# Reading an antibody interface with a LuxR family regulator

The starting design is an antibody Fv facing a largely helical, arginine-rich patch on a LuxR family transcriptional regulator from Roseobacteraceae. All structures and binding outcomes here come from computation, not measurement.

Target: MPARSIALVIDAATETLGPVLTALEENGMTVLIAVRPWRDGENESELVEEFGLTQREAEVLVWLSRGKTNRDIADILELSARTVNKHLETVFQKMGADDRTSAAVMADRVLQPLSQ

Starting design: VH: DVQLQESGPSLVKPSQTLSLTCSVTGDSITSSDWSWIRKFPGNRLEYMGYVLKDGDTYYNPSLKSRISITRDTSKNQYYLDLNSVTTEDTATYYCANDSDFYWGQGTLVTVSA VL: DIVLTQSPATLSVTPGNSVSLSCRASQSVEDLLHWYQQKSHESPRLLIKYADILQSGIPSRFRGRGRGTRFRLSINSVETEDFGMYFCQQFYGYHDTFGGGTKLEIK

A model of the two together, with the target as the first chain:
């Protein structure tokens, strides 16, 4: 009988893959894994495409989704706090988000494979 | 050192446009964010709006139909225009640098017939 | 708008005593809050930035604390030059607001 094989293409830094691999192996599958290194800018490009953001707006949103404060984001991106605030206003409008929390959740769903 | 100086009329009639100039010395206005703030009689402060270093503006929603903030980078000045003033617009007007927190001396503008 | 409520409205103190001024925000502003002093016929002067960072040139008797919705400005051993108005300002929202102020006056 021919062996069944499945190929996975994953980004690096996923920590939830282990249970999936175990389940596949228990069902007689050979698992082939191709790992792509996580790179800066890939998170931003998914947000740009999904929400119609500019690159800078997406950069702000990535850090927001990671729980950073506006001051932290301003420091990280070398922007003034008011520039961060302005970007967030536009980001929320483009996303249709009501507030910071919903914007962070919406971004997290796009950036994590489990939140499809 | 950065210095800011407001200039413009001290008396404006109702329904006219209040126009103020902020002259900046000691730094380029393209290197910081700049704002207009006013203090009413009774010590209430109101943030009116700002211009960012990239030239984008933000206006207080309570003023958004009447306010314009512009700048002239060649003169190192930025401006406040407030249309259709009433006596409730009587206040001391300040220009300010939002990066280093320098404020001008303020100019009292009285709106009366 | 984010409302900042300052209390007390007026605080009378004998020089040499210590005081604490309150600023409460209607929602979290993180640490994006400044404290200003304004004396009669002067422009506001920044005392404390980002809730707890003392501005250069401000005496160390001034101290800021707080995060989120509750902030305090302390003045240890008030001097006669400290009398005047004190304002908190938030810049967390894309529309800044000020508190109504606390007047610090001689007892």
């Amino acid at each position: 009988m021919p062996a069944r094989s499945i190929a996975l293409v994953i980004d690096a830094a996923t920590e939830t893959l282990g249970p999936v691999l175990t389940a596949l192996e228990e069902n007689g599958m050979t698992v082939l894994i191709a790992v792509r290194p996580w790179r800066d800018g890939e998170n931003e490009s998914e947000l740009v495409e999904e929400f119609g953001l500019t690159q800078r707006e997406a950069e702000v949103l990535v850090w927001l989704s990671r729980g950073k404060t506006n001051r932290d984001i301003a420091d990280i991106l070398e922007l003034s706090a008011r520039t961060v605030n302005k970007h967030l206003e536009t980001v929320f409008q483009k996303m249709g988000a009501d507030d910071r929390t919903s914007a962070a959740v919406m971004a997290d769903r796009v950036l994590q494979p489990l939140s499809q | 050192d950065v210095q800011l100086q407001e200039s413009g009329p001290s008396l404006v009639k109702p329904s006219q446009t209040l126009s103020l100039t902020c002259s900046v010395t000691g730094d380029s206005i393209t290197s910081s964010d700049w704002s207009w703030i006013r203090k009413f009689p009774g010590n209430r402060l109101e943030y009116m709006g700002y211009v960012l270093k990239d030239g984008d503006t933000y206006y207080n929603p309570s003023l958004k139909s009447r306010i314009s903030i512009t700048r002239d980078t060649s003169k190192n000045q930025y401006y406040l225009d407030l249309n259709s003033v009433t006596t409730e617009d009587t206040a001391t007007y300040y220009c300010a640098n939002d990066s280093d927190f320098y404020w001008g001396q303020g100019t009292l503008v009285t709106v009366s017939a | 708008d984010i409302v900042l409520t300052q209390s007390p409205a007026t605080l009378s103190v004998t020089p040499g005593n210590s005081v604490s001024l309150s600023c409460r925000a209607s929602q979290s502003v993180e640490d994006l809050l400044h404290w200003y002093q304004q004396k009669s016929h002067e422009s506001p002067r920044l005392l404390i930035k980002y809730a707890d960072i003392l501005q250069s040139g401000i005496p160390s008797r001034f101290r800021g604390r707080g995060r989120g919705t509750r902030f305090r400005l302390s003045i240890n051993s008030v001097e006669t030059e400290d009398f005047g108005m004190y304002f908190c300002q938030q810049f967390y929202g894309y529309h800044d607001t000020f508190g109504g102020g606390t007047k610090l006056e001689i007892k």

Numbering is sequential along each chain. Binder residues are marked heavy or light; the rest belong to the target.

Arg82 lies against heavy Tyr47 and heavy Tyr50 and forms salt bridges with heavy Asp98 and light Asp96. Arg71 pairs with light Asp31 and rests against light Leu32 and light Tyr50. The light chain's CDR-L3 loop reaches Ala81, Asn85 and Glu89. Each variant is compared with the reference, the best design so far.

## Variant 1

What happens with glutamate in place of light Asp31 and alanine in place of light Phe91?

Prediction: The pair is predicted to diminish binding. Originally, light Asp31 bridges to Arg71 and light Phe91 covers Ala81. The variant has no reliable pose, so neither the longer acid nor the missing ring can be singled out.

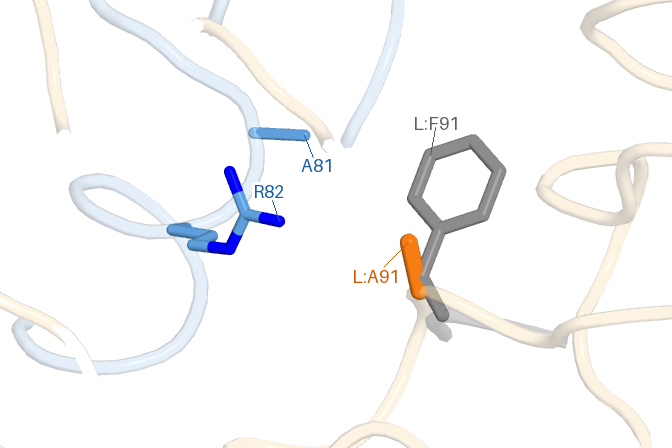
Alanine in place of light Phe91 near Ala81 and Arg82, with the old side chain gray, the new orange and target residues blue. The close-ups each come from a single predicted structure, whose polar contacts are dashed; some don't hold up in repeat predictions, and the text doesn't count them.

## Variant 2

What about arginine in place of heavy Tyr50 and leucine in place of heavy Asp98?

Prediction: These swaps are predicted to be harmful. Both original residues touch Arg82, and the new pose is uncertain. Adding positive charge beside an arginine while removing its acidic partner is plausibly unfavorable.

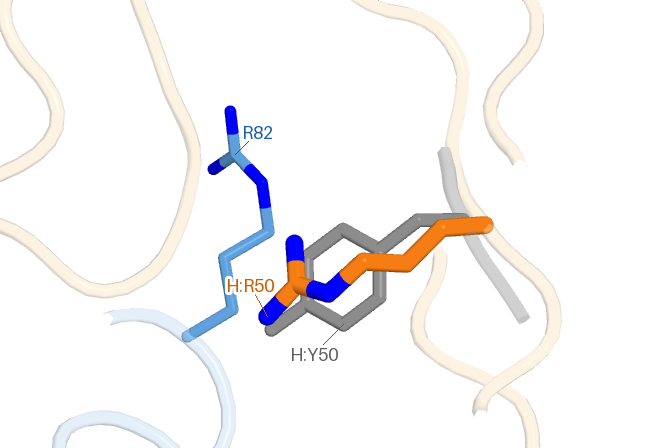
Arginine in place of heavy Tyr50 near Arg82, with the variant overlaid on the earlier pose.

## Variant 3

In CDR-L1, how do glutamine in place of light Glu30 and aspartate in place of light Leu32 fare?

Prediction: Together they are predicted to boost binding greatly, and both enter the reference. Glutamine keeps the Thr69 contact and the hydrogen bond to Asn70's backbone but loses the Arg100 salt bridge. Aspartate only grazes Asn70 and Arg71, while heavy Leu52 gains contact with Arg82. These contacts hardly explain the gain, though an acid may suit the basic surroundings better than leucine.

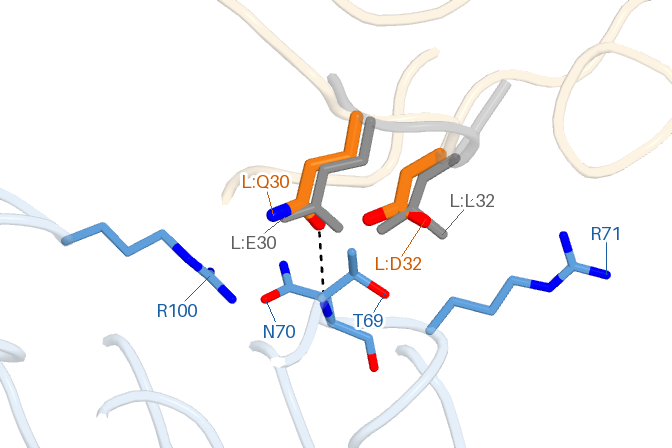
Glutamine in place of light Glu30 and aspartate in place of light Leu32, with Thr69, Asn70, Arg71 and Arg100.

## Variant 4

What does glycine in place of heavy Tyr50, in CDR-H2, do?

Prediction: The swap is predicted to be harmless, with no gain, so the reference stays. This position loses its Arg82 contact, and heavy Asp98 no longer nestles against that arginine. The ring appears dispensable.

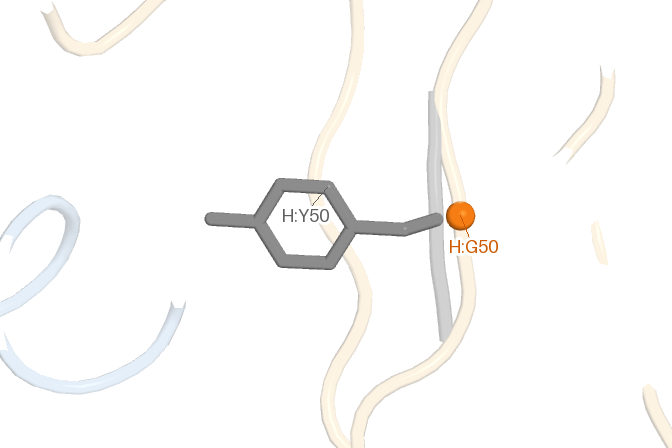
Glycine in place of heavy Tyr50, with the old binder overlaid on the new pose and no target residue close enough to draw.

## Variant 5

In CDR-L3, what follows from tryptophan in place of light Phe91 and lysine in place of light Tyr94?

Prediction: Binding is predicted to diminish. Tryptophan reaches Arg82 as well as Ala81, but lysine, despite its complementary charge, only brushes Glu89, where tyrosine rested. Light Gly93 loses its backbone hydrogen bond to Asn85, suggesting a disturbed loop.

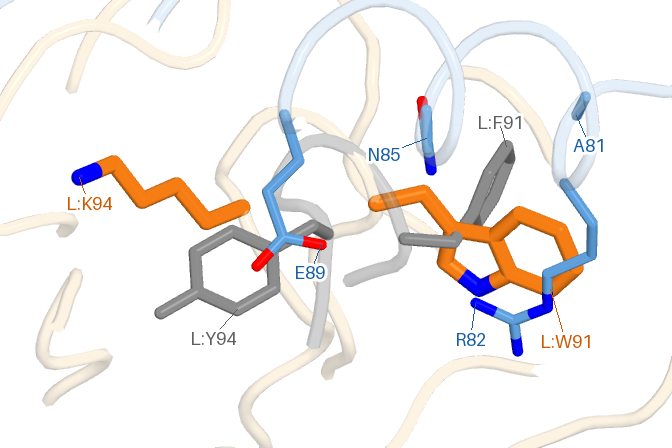
Tryptophan in place of light Phe91 and lysine in place of light Tyr94, with Ala81, Arg82, Asn85 and Glu89.

## Variant 6

What about alanine in place of heavy Asp98, in CDR-H3, and threonine in place of light Tyr92?

Prediction: The combination is predicted to be harmful. Alanine offers Arg82 a backbone hydrogen bond instead of a salt bridge. Threonine keeps the backbone bond to Asn70 but lacks tyrosine's close fit against it. Either loss could matter.

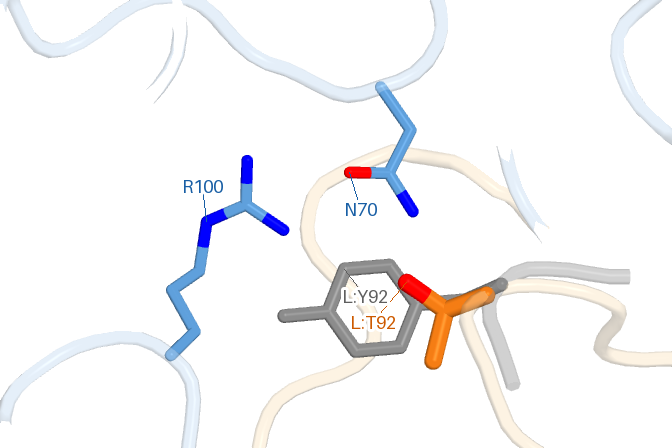
Threonine in place of light Tyr92, with Asn70 and Arg100.

## Variant 7

How do isoleucine in place of light Phe91 and glutamine in place of light Tyr92 fare?

Prediction: They are predicted to diminish binding sharply. Isoleucine loses the Ala81 contact. Glutamine hydrogen-bonds to Asn70 and Arg100, but light Gln30 and light Gly93 lose their bonds to Asn70 and Asn85. New polar contacts apparently cannot replace the rings' fit.

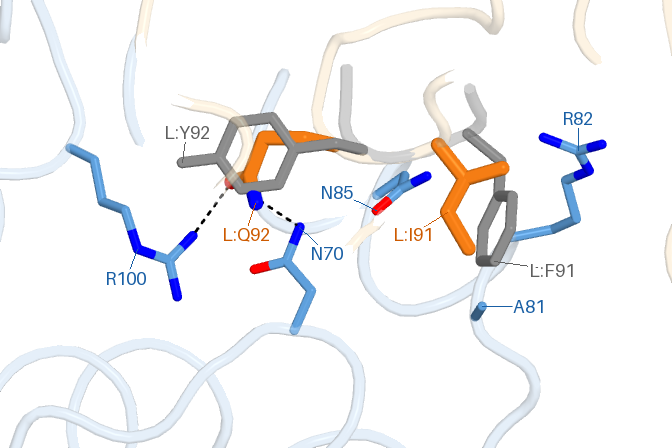
Isoleucine in place of light Phe91 and glutamine in place of light Tyr92, with Asn70, Ala81, Arg82, Asn85 and Arg100.

## Variant 8

What happens with histidine in place of light Tyr50, in CDR-L2, and lysine in place of light Tyr92?

Prediction: This pair is predicted to be very harmful. The tyrosines lie against Arg71 and Asn70, respectively, and their replacements yield no dependable pose. A smaller ring, or added positive charge near this basic patch, might be responsible.

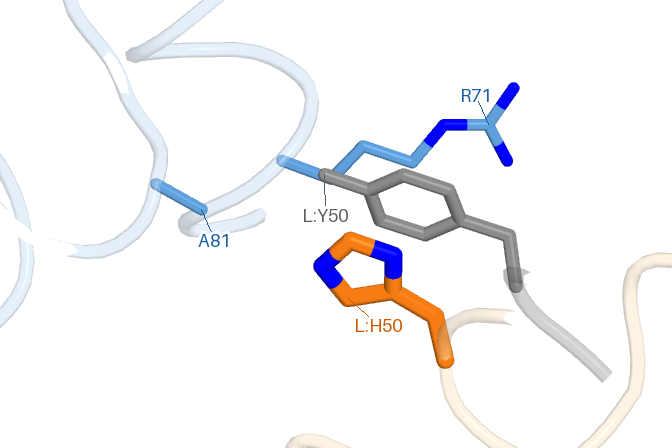
Histidine in place of light Tyr50, with Arg71 and Ala81.

## Variant 9

What does alanine in place of light Ile53, in CDR-L2, do?

Prediction: Predicted binding is essentially unchanged, and the reference stands. Isoleucine only skims Arg71, and alanine makes no lasting contact, suggesting a peripheral position. Light Gly93 also loses its Asn85 bond, without evident cost.

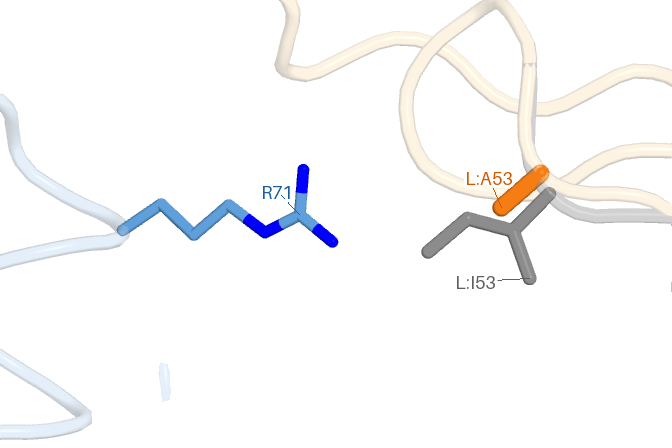
Alanine in place of light Ile53, with Arg71.

## Variant 10

What about phenylalanine in place of heavy Asp33, in CDR-H1, and threonine in place of light Gly93?

Prediction: The swaps are predicted to diminish binding. Phenylalanine leans on Ser80 and Arg82 but cannot supply aspartate's hydrogen bond to Ser80. Threonine loses glycine's backbone bond to Asn85. Added bulk may be a poor trade for these polar links.

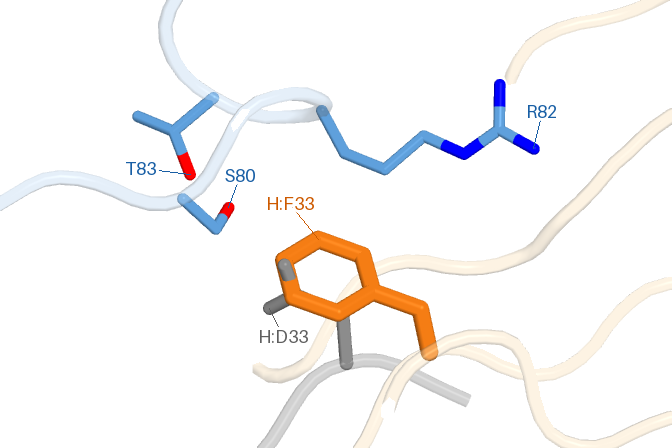
Phenylalanine in place of heavy Asp33, with Ser80, Arg82 and Thr83.

## Variant 11

How does asparagine in place of light Tyr50 fare?

Prediction: This swap is predicted to be harmful. Asparagine still touches Arg71, so contact alone seems insufficient. Tyrosine's broad aromatic face probably suits arginine's flat, charged tip better than a small amide does.

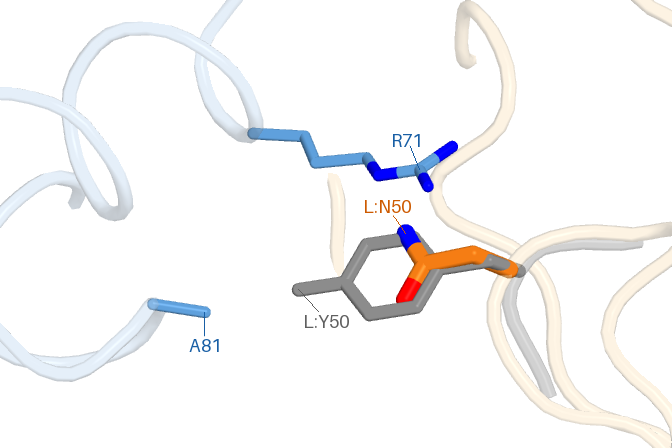
Asparagine in place of light Tyr50, with Arg71 and Ala81.

## Variant 12

What follows from valine in place of light Ile53 and isoleucine in place of light Tyr94?

Prediction: The pair is predicted to be helpful, and both swaps join the reference. Valine remains at the fringe of Arg71, while isoleucine keeps the Glu89 contact and adds Asn85. Its branched side chain may fit that helix better, though neither swap is tested alone.

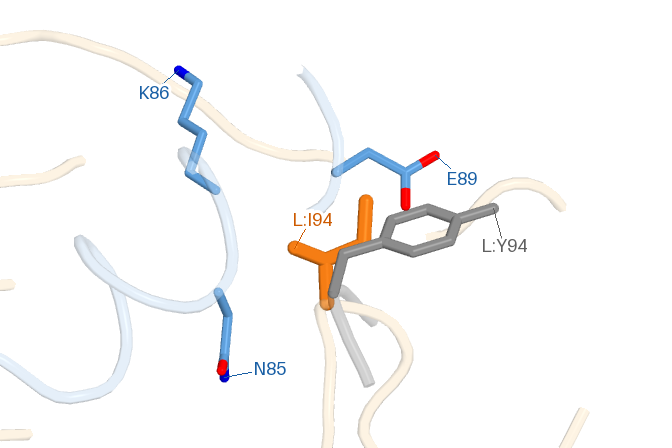
Isoleucine in place of light Tyr94, with Asn85, Lys86 and Glu89.

## Variant 13

What happens with valine in place of both light Tyr50 and light Phe91?

Prediction: Binding is predicted to diminish steeply. Light Val50 still meets Arg71, but light Val91 loses Ala81 and scarcely reaches Asn85. Light Asp32 gains a salt bridge to Arg71, which seemingly cannot offset the missing rings.

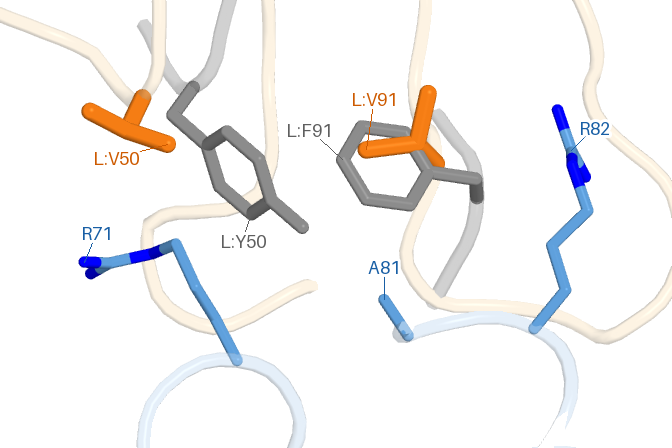
Valine in place of light Phe91 and light Tyr50, with Arg71, Ala81 and Arg82.

## Variant 14

What about methionine in place of light Tyr50 and aspartate in place of light Phe91?

Prediction: These are predicted to be strongly harmful. Methionine keeps touching Arg71. The new aspartate and light Asp32 both bridge to that arginine, while light Asp31 lets go and the Ala81 contact disappears. Extra acid seems no substitute for aromatic fit.

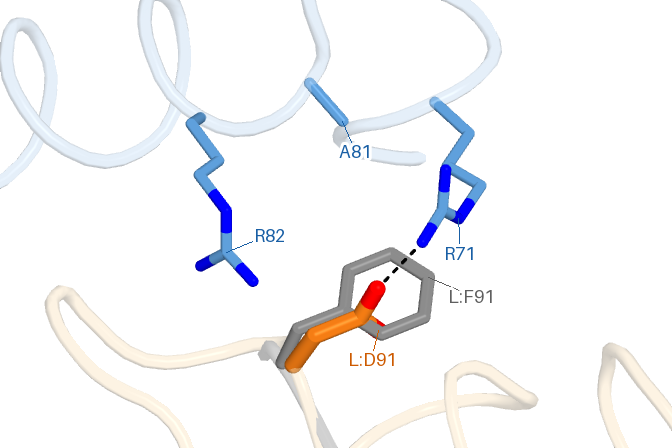
Aspartate in place of light Phe91, with Arg71, Ala81 and Arg82.

## Variant 15

What does proline in place of heavy Tyr50 do?

Prediction: It is predicted to boost binding and becomes part of the reference. Proline retains contact with Arg82, and heavy Tyr58 now lies against that arginine and hydrogen-bonds to it, although heavy Asp56 loses its Lys86 salt bridge. Proline may make room for its neighbor while preserving a contact that glycine cannot.

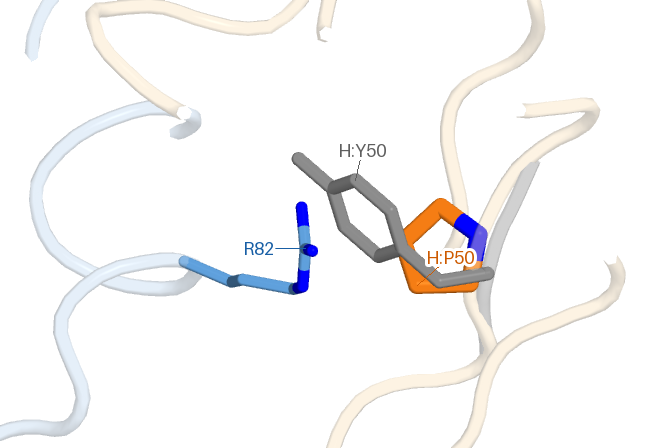
Proline in place of heavy Tyr50, with Arg82.

## Variant 16

How does aspartate in place of light Gln30 fare?

Prediction: The swap is predicted to be neutral and is not kept. Aspartate still touches Thr69 but drops the hydrogen bond to Asn70's backbone. That bond may matter little, or the added charge may compensate.

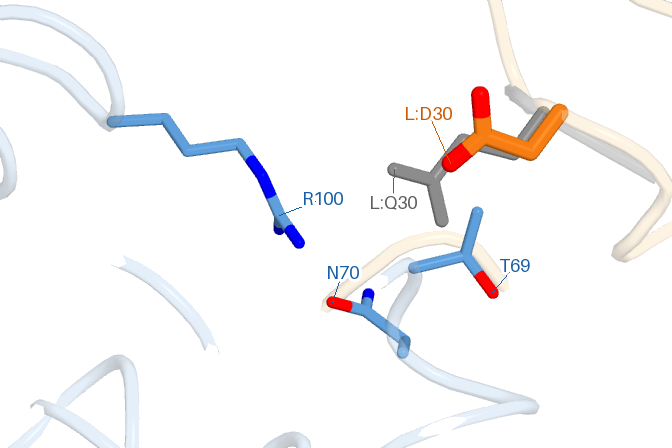
Aspartate in place of light Gln30, with Thr69, Asn70 and Arg100.

## Variant 17

What follows from glutamate in place of light Asp32 and phenylalanine in place of light Tyr92?

Prediction: Though chemically conservative, they are predicted to diminish binding severely. Glutamate gains a hydrogen bond to Arg71's backbone, and phenylalanine rests on Arg100 instead of Asn70, keeping a backbone bond to the latter. Light Gly93 and light Ile94 lose their Asn85 contacts, suggesting that CDR-L3 shifts.

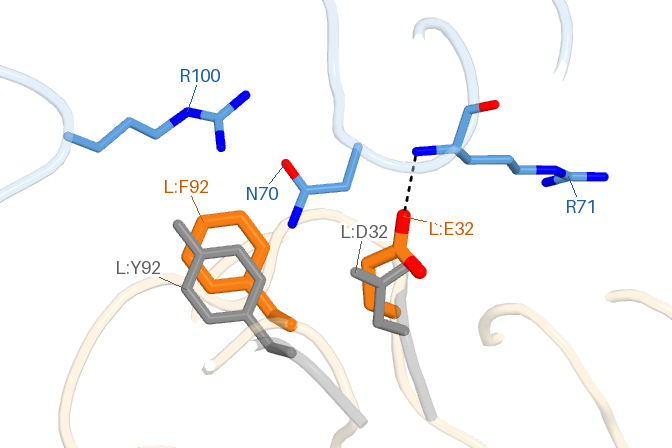
Phenylalanine in place of light Tyr92 and glutamate in place of light Asp32, with Asn70, Arg71 and Arg100.

## Variant 18

What does tryptophan in place of light Phe91 do alone?

Prediction: It is predicted to be very harmful. The larger ring touches Ala81 and Arg82, but the backbone bonds from this position and light Gly93 to Asn85 vanish, as do the Asn70 contacts of light Gln30 and light Tyr92. Despite heavy-chain gains at Asn85 and Lys86, the bulk probably unseats the light chain.

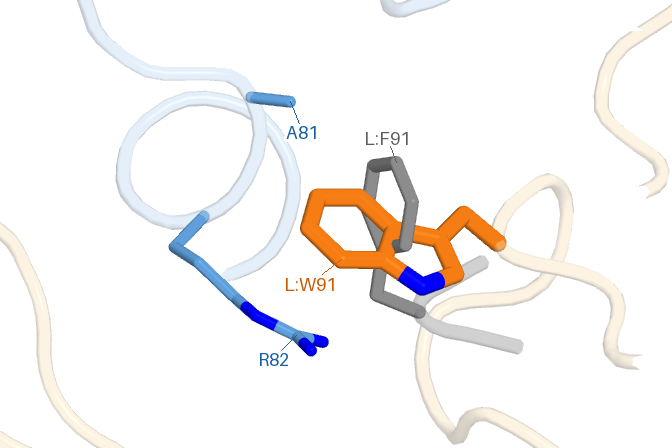
Tryptophan in place of light Phe91, with Ala81 and Arg82.

## What this target wants

The best design is variant 15, carrying heavy Pro50 and light Gln30, Asp32, Val53 and Ile94. Its modelled interface is confident, and it is predicted to bind far better than the start.

Final design: VH: DVQLQESGPSLVKPSQTLSLTCSVTGDSITSSDWSWIRKFPGNRLEYMGPVLKDGDTYYNPSLKSRISITRDTSKNQYYLDLNSVTTEDTATYYCANDSDFYWGQGTLVTVSA VL: DIVLTQSPATLSVTPGNSVSLSCRASQSVQDDLHWYQQKSHESPRLLIKYADVLQSGIPSRFRGRGRGTRFRLSINSVETEDFGMYFCQQFYGIHDTFGGGTKLEIK

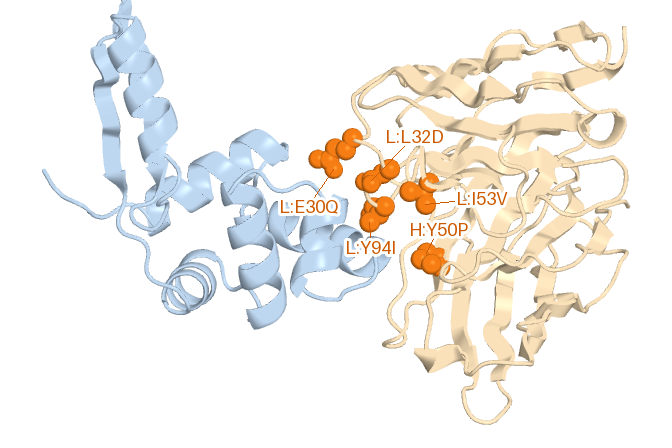
The final complex, with the target pale blue, the binder pale orange and side chains that differ from the start as orange spheres.

Around Arg82, the predictions favor the acids heavy Asp98 and light Asp96, the hydrogen-bonding rings of heavy Tyr47 and heavy Tyr58, and compact heavy Pro50, with heavy Asp33 bonding to nearby Ser80. At Arg71, they favor aromatic light Tyr50 with acidic light Asp31 and light Asp32 close by. Along CDR-L3, they favor light Phe91 over Ala81, light Tyr92 against Asn70, and light Gly93 and light Ile94 at Asn85, the latter also covering Glu89. Light positions 30 and 53 look tolerant.

The predictions argue against shrinking or enlarging light Phe91, replacing light Tyr50 or light Tyr92, removing heavy Asp98's charge, and adding positive residues near the target's arginines. Much of this rests on paired swaps or on contacts alone; the clearest single-swap evidence favors heavy Pro50, light Tyr50 and light Phe91.